Designing a minibinder for a Sphingobacteriaceae leucine carboxyl methyltransferase

This site on the leucine carboxyl methyltransferase from Sphingobacteriaceae mixes leucines and aromatic rings with arginines, lysines and aspartates, spread over helices and loops. An 87-residue minibinder has to cover the greasy surface without burying unpaired charges. Every structure and outcome here is computed, with each mutation's effect inferred from a model of the complex and nothing measured.

Target sequence: MNRDYSSISPSAKSLLLAKSLTNIPFVADAVKLIYGNHDLENLYTKDFDEIFLKRLVHFESRYLSLDSLLFASGSLNILEISSGYSFRGLDLVLRHPTIYYLDTDLPGVIDIKKDLVNRLIVEEKLSLKGKLKIEALNALDEDAFLNAINQMPLGPVSIINEGLLVYLNTEEKISLCKTIHKSLKLRGGYWITADVYIKRPDLKNDNDDHFSQFLAAHHVDDNKFESFEQAEQFFLAQGFKLITKATSVWHQLSSLKYIDAALIKKIKEQSNKVGRIRETWVLKAI

Starting binder, the initial lead: GIDEHLSRFDNFDDPDNKRAFRRVMRRLIRLIQRVMRNGGKMTPEDKAELKEIMEMMSKLNAKVLLKVLRALMGYDEENGIDLPILH

This is the structural model for those sequences.
């Protein structure tokens, strides 16, 4: 009997397929469970276009930058909000006996994710060292959020997100900030976010910005910060001090295997320049 | 045009895959263009069209779906659109 994953959104499936071309943990294995090996034949090729390859580098860099800061923080109790089909929690608890990882998203996502994670554990014969919990949570529901925090083991709790803040308008961002601030004042720990995006320097961008709402009903570019300086002031106004920023993860990027030396040099130079479009930050409640 | 953009990505051996790819991409790009002309505002009709396109996409095999994503990334970059699906 074939497992039916038709309830996974086409956008989530497409991003999983792209990310499966990288070493982001367990994505390639999850895609095999979703599609079967037959459907994946010839998915891997050397003729990817430059735009696609830059997006692969972007996705992998985002993942690794958050992982890097999380590891450096020494966090043992971790809450991930709006995790999607990321398997970071599974990867961490596979290797770290002291980690308690609470992996959360909306119920539809979590139902499928539990199944995928269970199948990964069985088929890869994984022996988890830490503790992984996969539970439904609407991150904008303050009471549910605080209840999830209160269920976690004693000690500091670090809260992480990737691919979330670009979908929140200013009011939603402020609401999330208040909830995270309250959580961290109660427990200690850090907020580590991979989502400090600034607006692209487009030639002529209409603020009417007609197309960025198209597939998700949200205006992604309007939800980005004007600059990294404005982002820092925003978080400070919400009670957060910027502690550190992720540095380059260049040496870890598996996605570079698809691109020639000239493009690698171009992408590396762009990722190292002042004014890149996204950063990963560690924030502390003050 | 649309057809020229799609020809860069539609080199499928299986003609059914080529047809599925082109059908989805034409509808996506036309919807994007229509929303663009309407100041970025989606009508109820546009939302219904998007829902139908998403249902079509949900039935695509992995090879076709990845090509749709690649073609959409190219269209987004060339037109400076910043589509949410690409984040």
């Amino acid at each position: 009997m074939n497992r039916d994953y038709s309830s996974i959104s086409p956008s989530a499936k497409s991003l999983l397929l792209a990310k499966s071309l990288t070493n982001i943990p367990f994505v390639a294995d999850a895609v095999k469970l979703i599609y079967g090996n037959h459907d994946l034949e010839n998915l891997y090729t050397k003729d990817f276009d430059e735009i696609f390859l830059k997006r692969l580098v972007h996705f992998e860099s985002r993942y690794l930058s958050l992982d890097s800061l999380l590891f450096a923080s020494g966090s043992l109790n971790i809450l991930e909000i709006s995790s999607g089909y990321s398997f970071r929690g599974l990867d961490l608890v596979l290797r770290h006996p002291t980690i308690y990882y609470l992996d959360t998203d909306l119920p539809g996502v979590i139902d499928i994710k539990k199944d995928l994670v269970n199948r990964l554990i069985v088929e890869e014969k994984l022996s988890l060292k830490g503790k992984l919990k996969i539970e439904a949570l609407n991150a904008l529901d303050e009471d549910a959020f605080l209840n999830a925090i209160n269920q976690m083991p004693l000690g500091p709790v670090s809260i992480i997100n990737e691919g979330l803040l670009v979908y929140l308008n200013t009011e939603e961002k402020i609401s999330l900030c208040k909830t995270i601030h309250k959580s961290l004042k109660l427990r200690g720990g850090y907020w580590i976010t991979a989502d400090v995006y600034i607006k692209r320097p487009d030639l002529k961008n209409d603020n009417d910005d007609h197309f960025s709402q198209f597939l998700a009903a949200h205006h992604v570019d309007d939800n980005k910060f004007e600059s990294f300086e404005q982002a820092e002031q925003f978080f400070l106004a919400q009670g957060f001090k910027l502690i550190t920023k992720a540095t380059s993860v260049w040496h870890q990027l598996s996605s570079l295997k698809y691109i020639d030396a000239a493009l690698i040099k171009k992408i590396k130079e762009q990722s190292n320049k002042v004014g890149r479009i996204r950063e990963t930050w560690v924030l502390k409640a003050i | 045009g649309i057809d020229e953009h799609l020809s860069r990505f539609d080199n499928f051996d299986d003609p059914d895959n080529k047809r599925a790819f082109r059908r989805v991409m034409r509808r996506l790009i036309r919807l994007i263009q229509r929303v663009m002309r309407n100041g970025g505002k989606m009508t109820p009709e546009d939302k219904a069209e998007l829902k139908e396109i998403m249902e079509m996409m949900s039935k695509l095999n992995a090879k076709v779906l990845l090509k749709v994503l690649r073609a959409l990334m190219g269209y987004d970059e060339e037109n400076g659109i910043d589509l949410p699906i690409l984040h």

The first variant changes L to F at position 28 and L to E at position 31 in binder helix 2, and L to Q at position 72 in helix 4. None of these leucines steadily touches the target. The predicted grip loosens sharply, and no reliable pose emerges. The leucines may support the binder's own fold, though their effects cannot be separated.

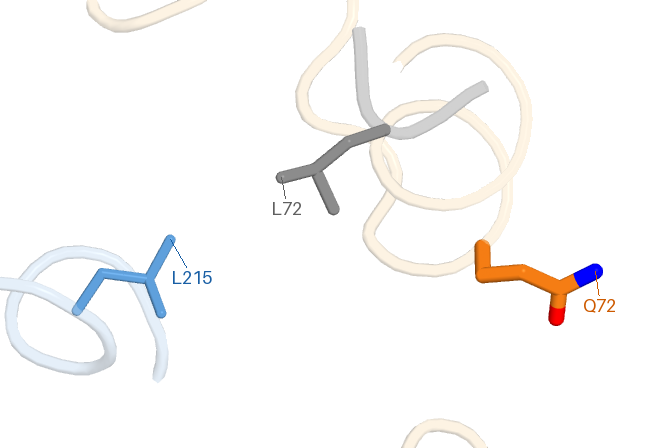
L to Q at position 72, overlaid on the earlier design's pose near target L215, with the old side chain gray, the new one orange and the target's residues blue. In every panel, a dashed line is a polar contact in that particular model; only those that persist from model to model count as bonds in the text.

In the binder's tail loop, I to N at position 85 replaces a side chain resting against target S11. Predicted affinity falls steeply. The model cannot place the binder with confidence, which suggests that a small polar amide is a poor substitute for hydrocarbon here.

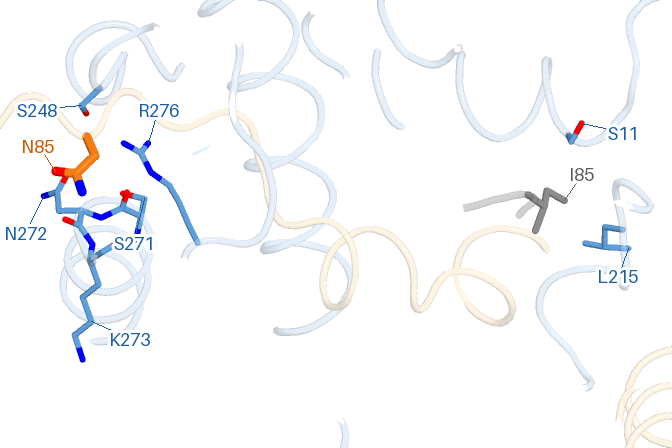
I to N at position 85, overlaid on the earlier design's pose, with target residues including S11 and L215.

Next come R to A at position 37 in helix 2 and H to Q at position 87, the binder's C-terminus. The arginine has no lasting target contact, while the histidine lies against target V220 and hydrogen-bonds through the backbone to target R62. The modelled bond with the target is stronger, and this variant becomes the current lead. The glutamine keeps the hydrogen bond and moves against target V166 and Y167, the alanine stays out of contact, and binder M36 leaves target F211. A better-seated tail is a plausible cause, but neither mutation is tested alone.

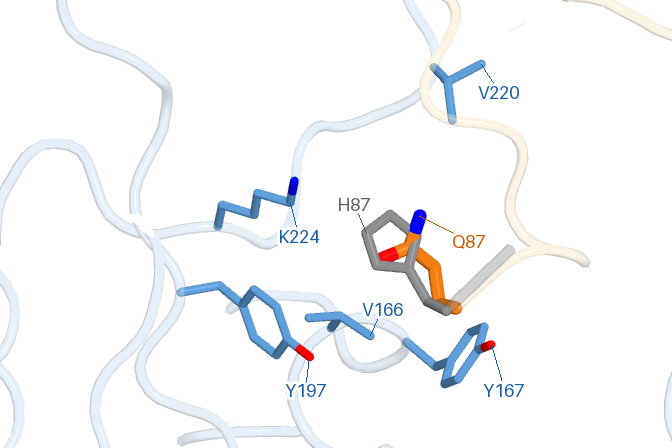
H to Q at position 87, with target V166, Y167, Y197, V220 and K224.

In helix 3, M to Y at position 54 alters a residue that leans on target P10. Against the current lead, the variant loses heavily on predicted affinity. It has no dependable pose, perhaps because a rigid ring cannot fit where flexible methionine does.

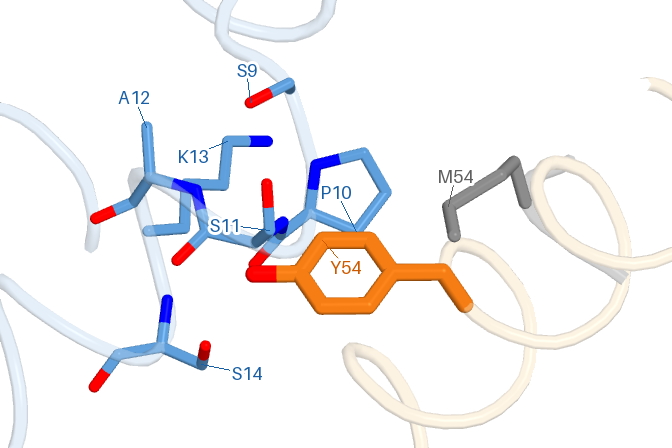
M to Y at position 54, overlaid on the earlier design's pose, with target S9, P10, S11, A12, K13 and S14.

In helix 4, L to I at position 66 replaces a leucine that nestles among target L17, A18, L43 and F52. This mutant looks like a large step backward in the model, which finds no convincing pose. Isoleucine is equally greasy but branches next to the backbone, so the pocket probably demands leucine's shape.

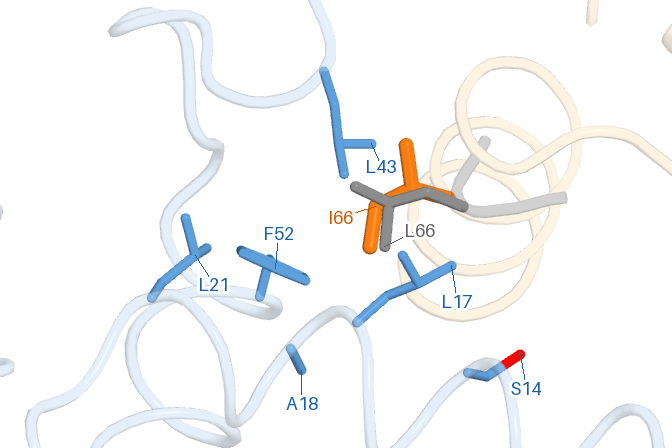
L to I at position 66, with target S14, L17, A18, L21, L43 and F52.

M to E at position 54 returns to the methionine on target P10. The predicted grip tightens, and the variant becomes the current lead. The glutamate only grazes P10, the pose shifts, and binder Q87 gains contact with target Y197. Easing off P10 may let the binder settle better elsewhere, since the glutamate itself forms no evident new bond.

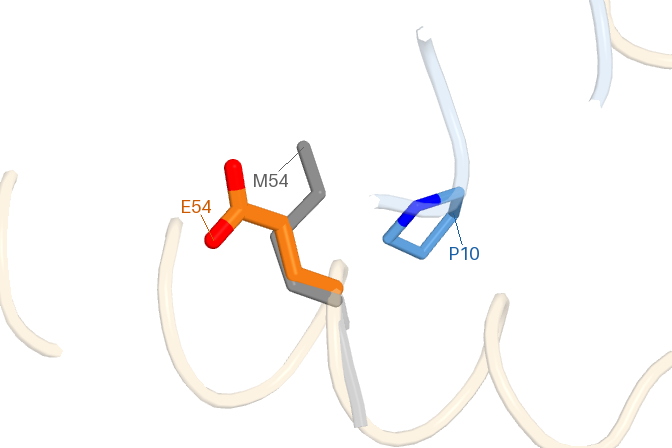
M to E at position 54, with target P10.

A to D at position 62 changes a small helix 4 residue tucked against target L17 and Y35. Computed affinity drops sharply, and no trustworthy pose remains. A carboxylate would probably be costly to bury on this nonpolar patch, especially with target D39 nearby.

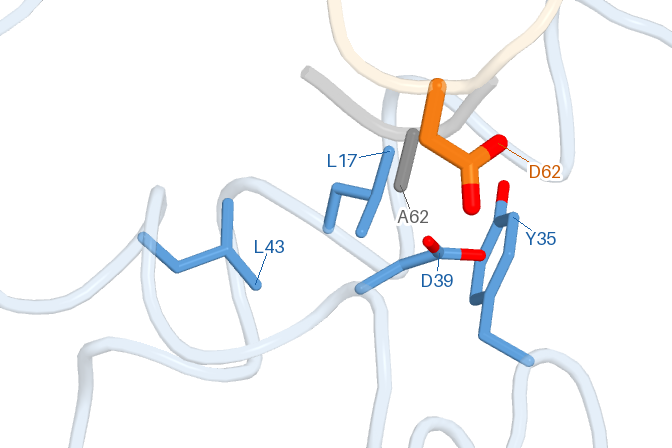
A to D at position 62, with target L17, Y35, D39 and L43.

Also in helix 4, L to Q at position 66 is paired with R to K at position 70. The leucine fills the pocket of target L17, A18, L43 and F52, and the arginine lies along target F48 and F52 while salt-bridging to D49. Predicted binding is far weaker than in the current lead, and the pose is uncertain. An amide in the greasy pocket could be enough to explain this, though lysine also lacks arginine's flat, hydrogen-bonding tip.

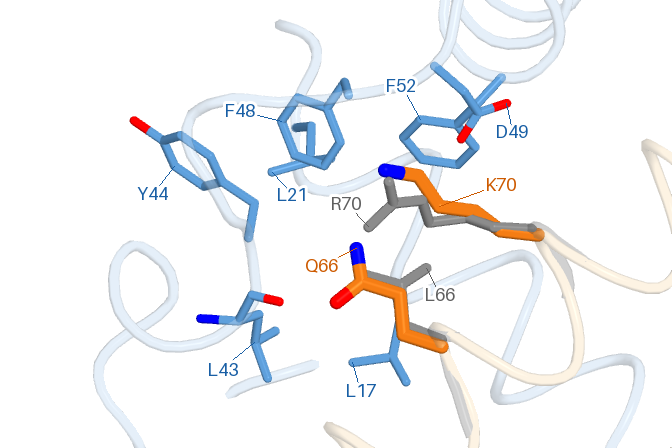
L to Q at position 66 and R to K at position 70, overlaid on the earlier design's pose, with target residues including L17, L43, F48, D49 and F52.

Another variant combines A to P at position 62, K to R at position 67 and D to G at position 82. The alanine touches target L17 and Y35, the helix 4 lysine has no steady partner, and the loop aspartate pairs with target K224 but sits near the like charge of D221. The variant wins on predicted affinity and becomes the current lead. Proline keeps the alanine's contacts and adds target D39 and L40, while the arginine stays unengaged. Glycine merely brushes D221, and binder Q87 now lies against K224. Broader packing and relief of charge repulsion could both contribute.

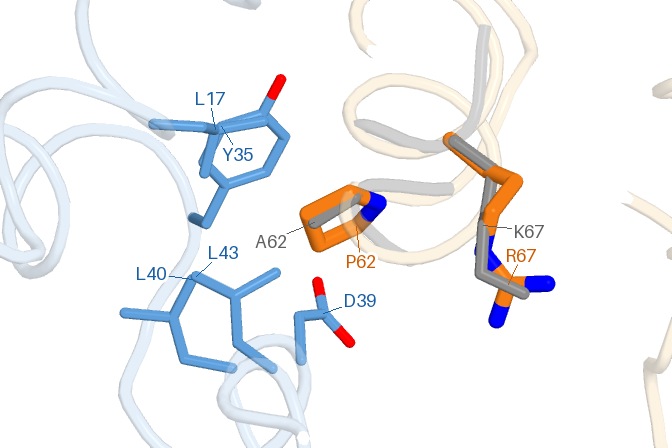
A to P at position 62 and K to R at position 67, with target L17, Y35, D39, L40 and L43.

K to Y at position 63, D to E at position 76 and Q to E at position 87 arrive together. The lysine skims target N42 and L43, and the aspartate salt-bridges to target R55. The glutamine touches target V166, Y197 and K224, with hydrogen bonds to K224 and, through the backbone, R62. In the model, this mutant looks like a step backward. Tyrosine settles on N42 and position 76 keeps its bridge, but the pose shifts, the terminal glutamate makes only glancing contacts, and binder E77 loses its bridge to R55. The loosened tail is a likely but unproven cause.

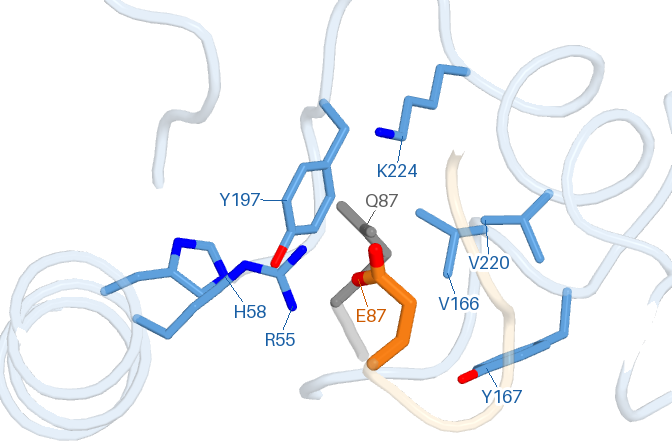
Q to E at position 87, with target R55, H58, V166, Y167, Y197, V220 and K224.

The next mutations are N to H at position 11, M to H at position 36 and E to I at position 54. The loop asparagine has no stable contact, the helix 2 methionine grazes target L215 and H218, and the glutamate grazes target P10. The predicted grip loosens greatly. The histidines add only a faint touch on target H210, and isoleucine presses on P10. The pose shifts, and binder I85 and Q87 lose their respective holds on target Y167 and V166. This fits the idea that close packing on P10 is unhelpful, without isolating it.

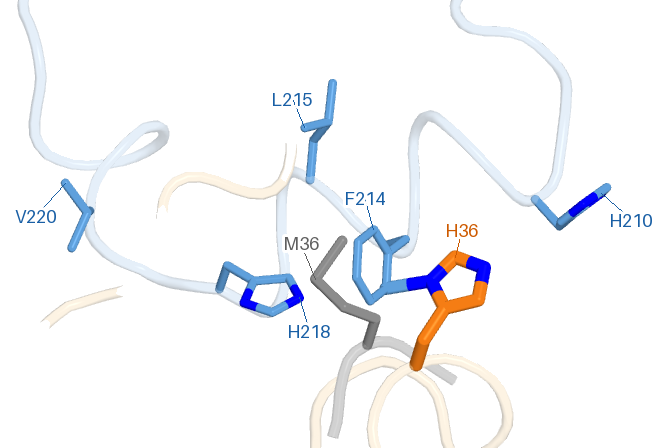
M to H at position 36, with target H210, F214, L215, H218 and V220.

L to I at position 69 changes a helix 4 leucine spanning target S14 and L15. Predicted affinity falls a long way. Isoleucine reaches only S14, binder E77 loses a salt bridge to target R200, and the tail loses its hydrogen bond to Y167 and its contact with V166. A small change in branching appears to unsettle distant parts of the interface.

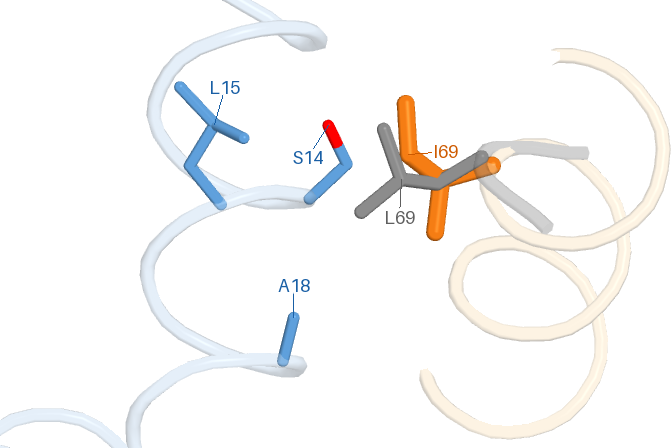
L to I at position 69, with target S14, L15 and A18.

I to M at position 85 replaces a residue that now touches target S11 and L15 and hydrogen-bonds through the backbone to Y167. The modelled bond is about as strong as in the current lead, which stays. Methionine preserves all these contacts. Given the asparagine result, nonpolar character seems to matter more here than exact shape.

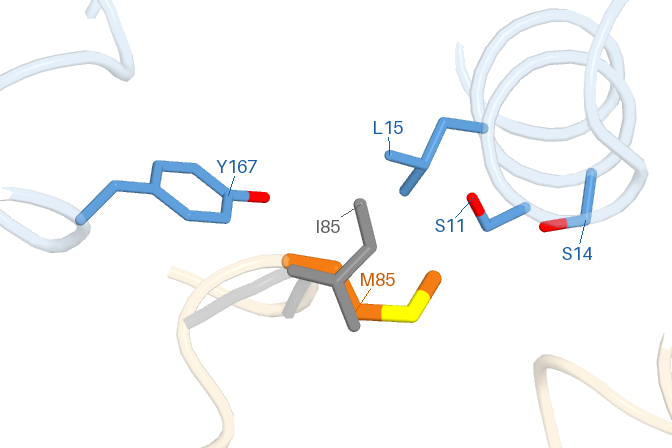
I to M at position 85, with target S11, S14, L15 and Y167.

In helix 1, F to L at position 9 removes a ring that only brushes target D49. The variant loses on predicted affinity. Leucine has no steady target contact, but so faint a lost touch hardly explains the result.

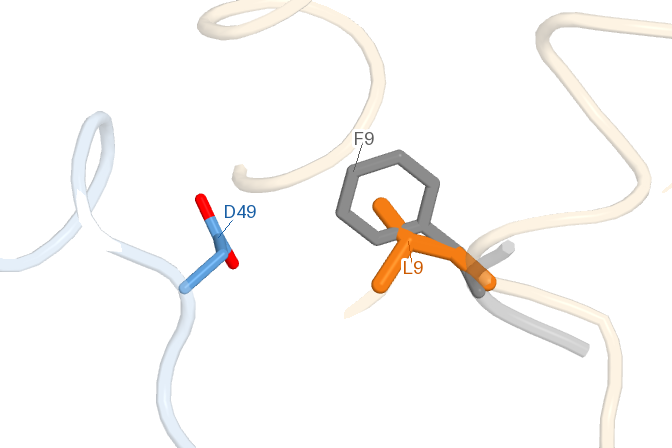
F to L at position 9, with target D49.

F to M at position 9 is then combined with R to Q at position 70 and L to A at position 86. The phenylalanine grazes target D49, the arginine bridges to D49 and covers F48 and F52, and the tail leucine makes a backbone hydrogen bond to target R55. The mutant looks like a major step backward in the prediction. Methionine and alanine keep their predecessors' contacts. Glutamine stays on both rings but trades the salt bridge for a hydrogen bond to the backbone of target D47. The pose shifts, and the links from binder D76 to R55 and binder I85 to Y167 disappear. The lost charge pairs may matter, though all three mutations remain suspects.

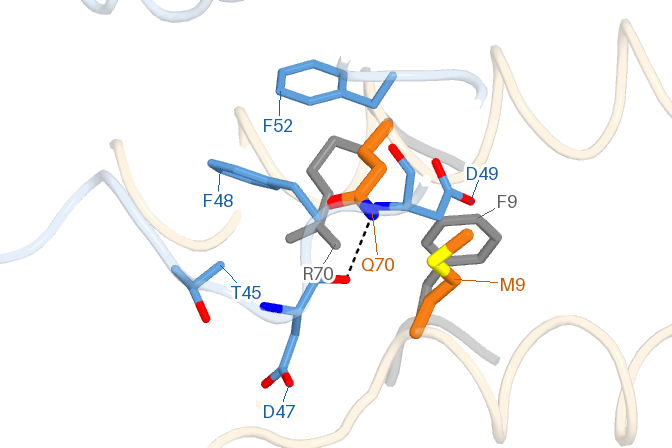
R to Q at position 70 and F to M at position 9, with target T45, D47, F48, D49 and F52.

The best design carries R to A at position 37, M to E at position 54, A to P at position 62, K to R at position 67, D to G at position 82 and H to Q at position 87. It is predicted to bind far better than the starting binder, with a confidently modelled interface.

Final sequence: GIDEHLSRFDNFDDPDNKRAFRRVMRRLIRLIQRVMANGGKMTPEDKAELKEIEEMMSKLNPKVLLRVLRALMGYDEENGIGLPILQ

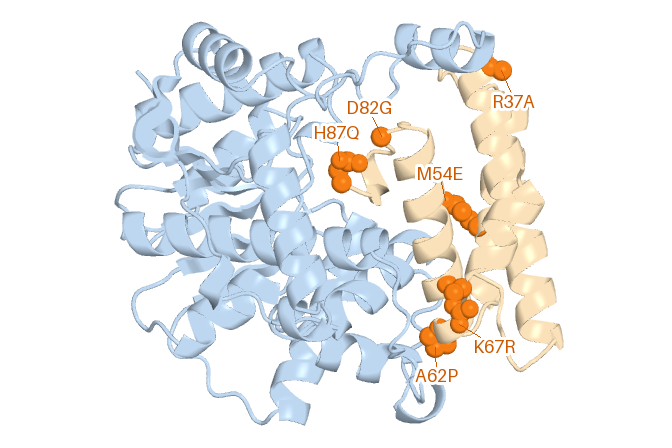
The final complex, with the target pale blue, the binder pale orange and side chains that differ from the start as orange spheres.

The predictions favor a closely fitted nonpolar face on binder helix 4. That means leucine at positions 66 and 69, a compact uncharged residue such as proline at 62, and L65 and M73 completing the cover from target K13 to F59. Around it, the best model pairs binder R70 with target D49, and binder D76 and E77 with target R55. In the tail, the predictions favor isoleucine or methionine at 85 and, less certainly, glycine at 82 and glutamine at 87, with backbone hydrogen bonds to target R55, R62 and Y167. Beside target P10, glutamate is preferred at position 54, while binder M57 supplies the packing. The predictions argue against isoleucine at 66 or 69, aspartate at 62, asparagine at 85 and tyrosine at 54. They also counsel caution in replacing hydrophobic residues that hardly meet the target, such as binder F9.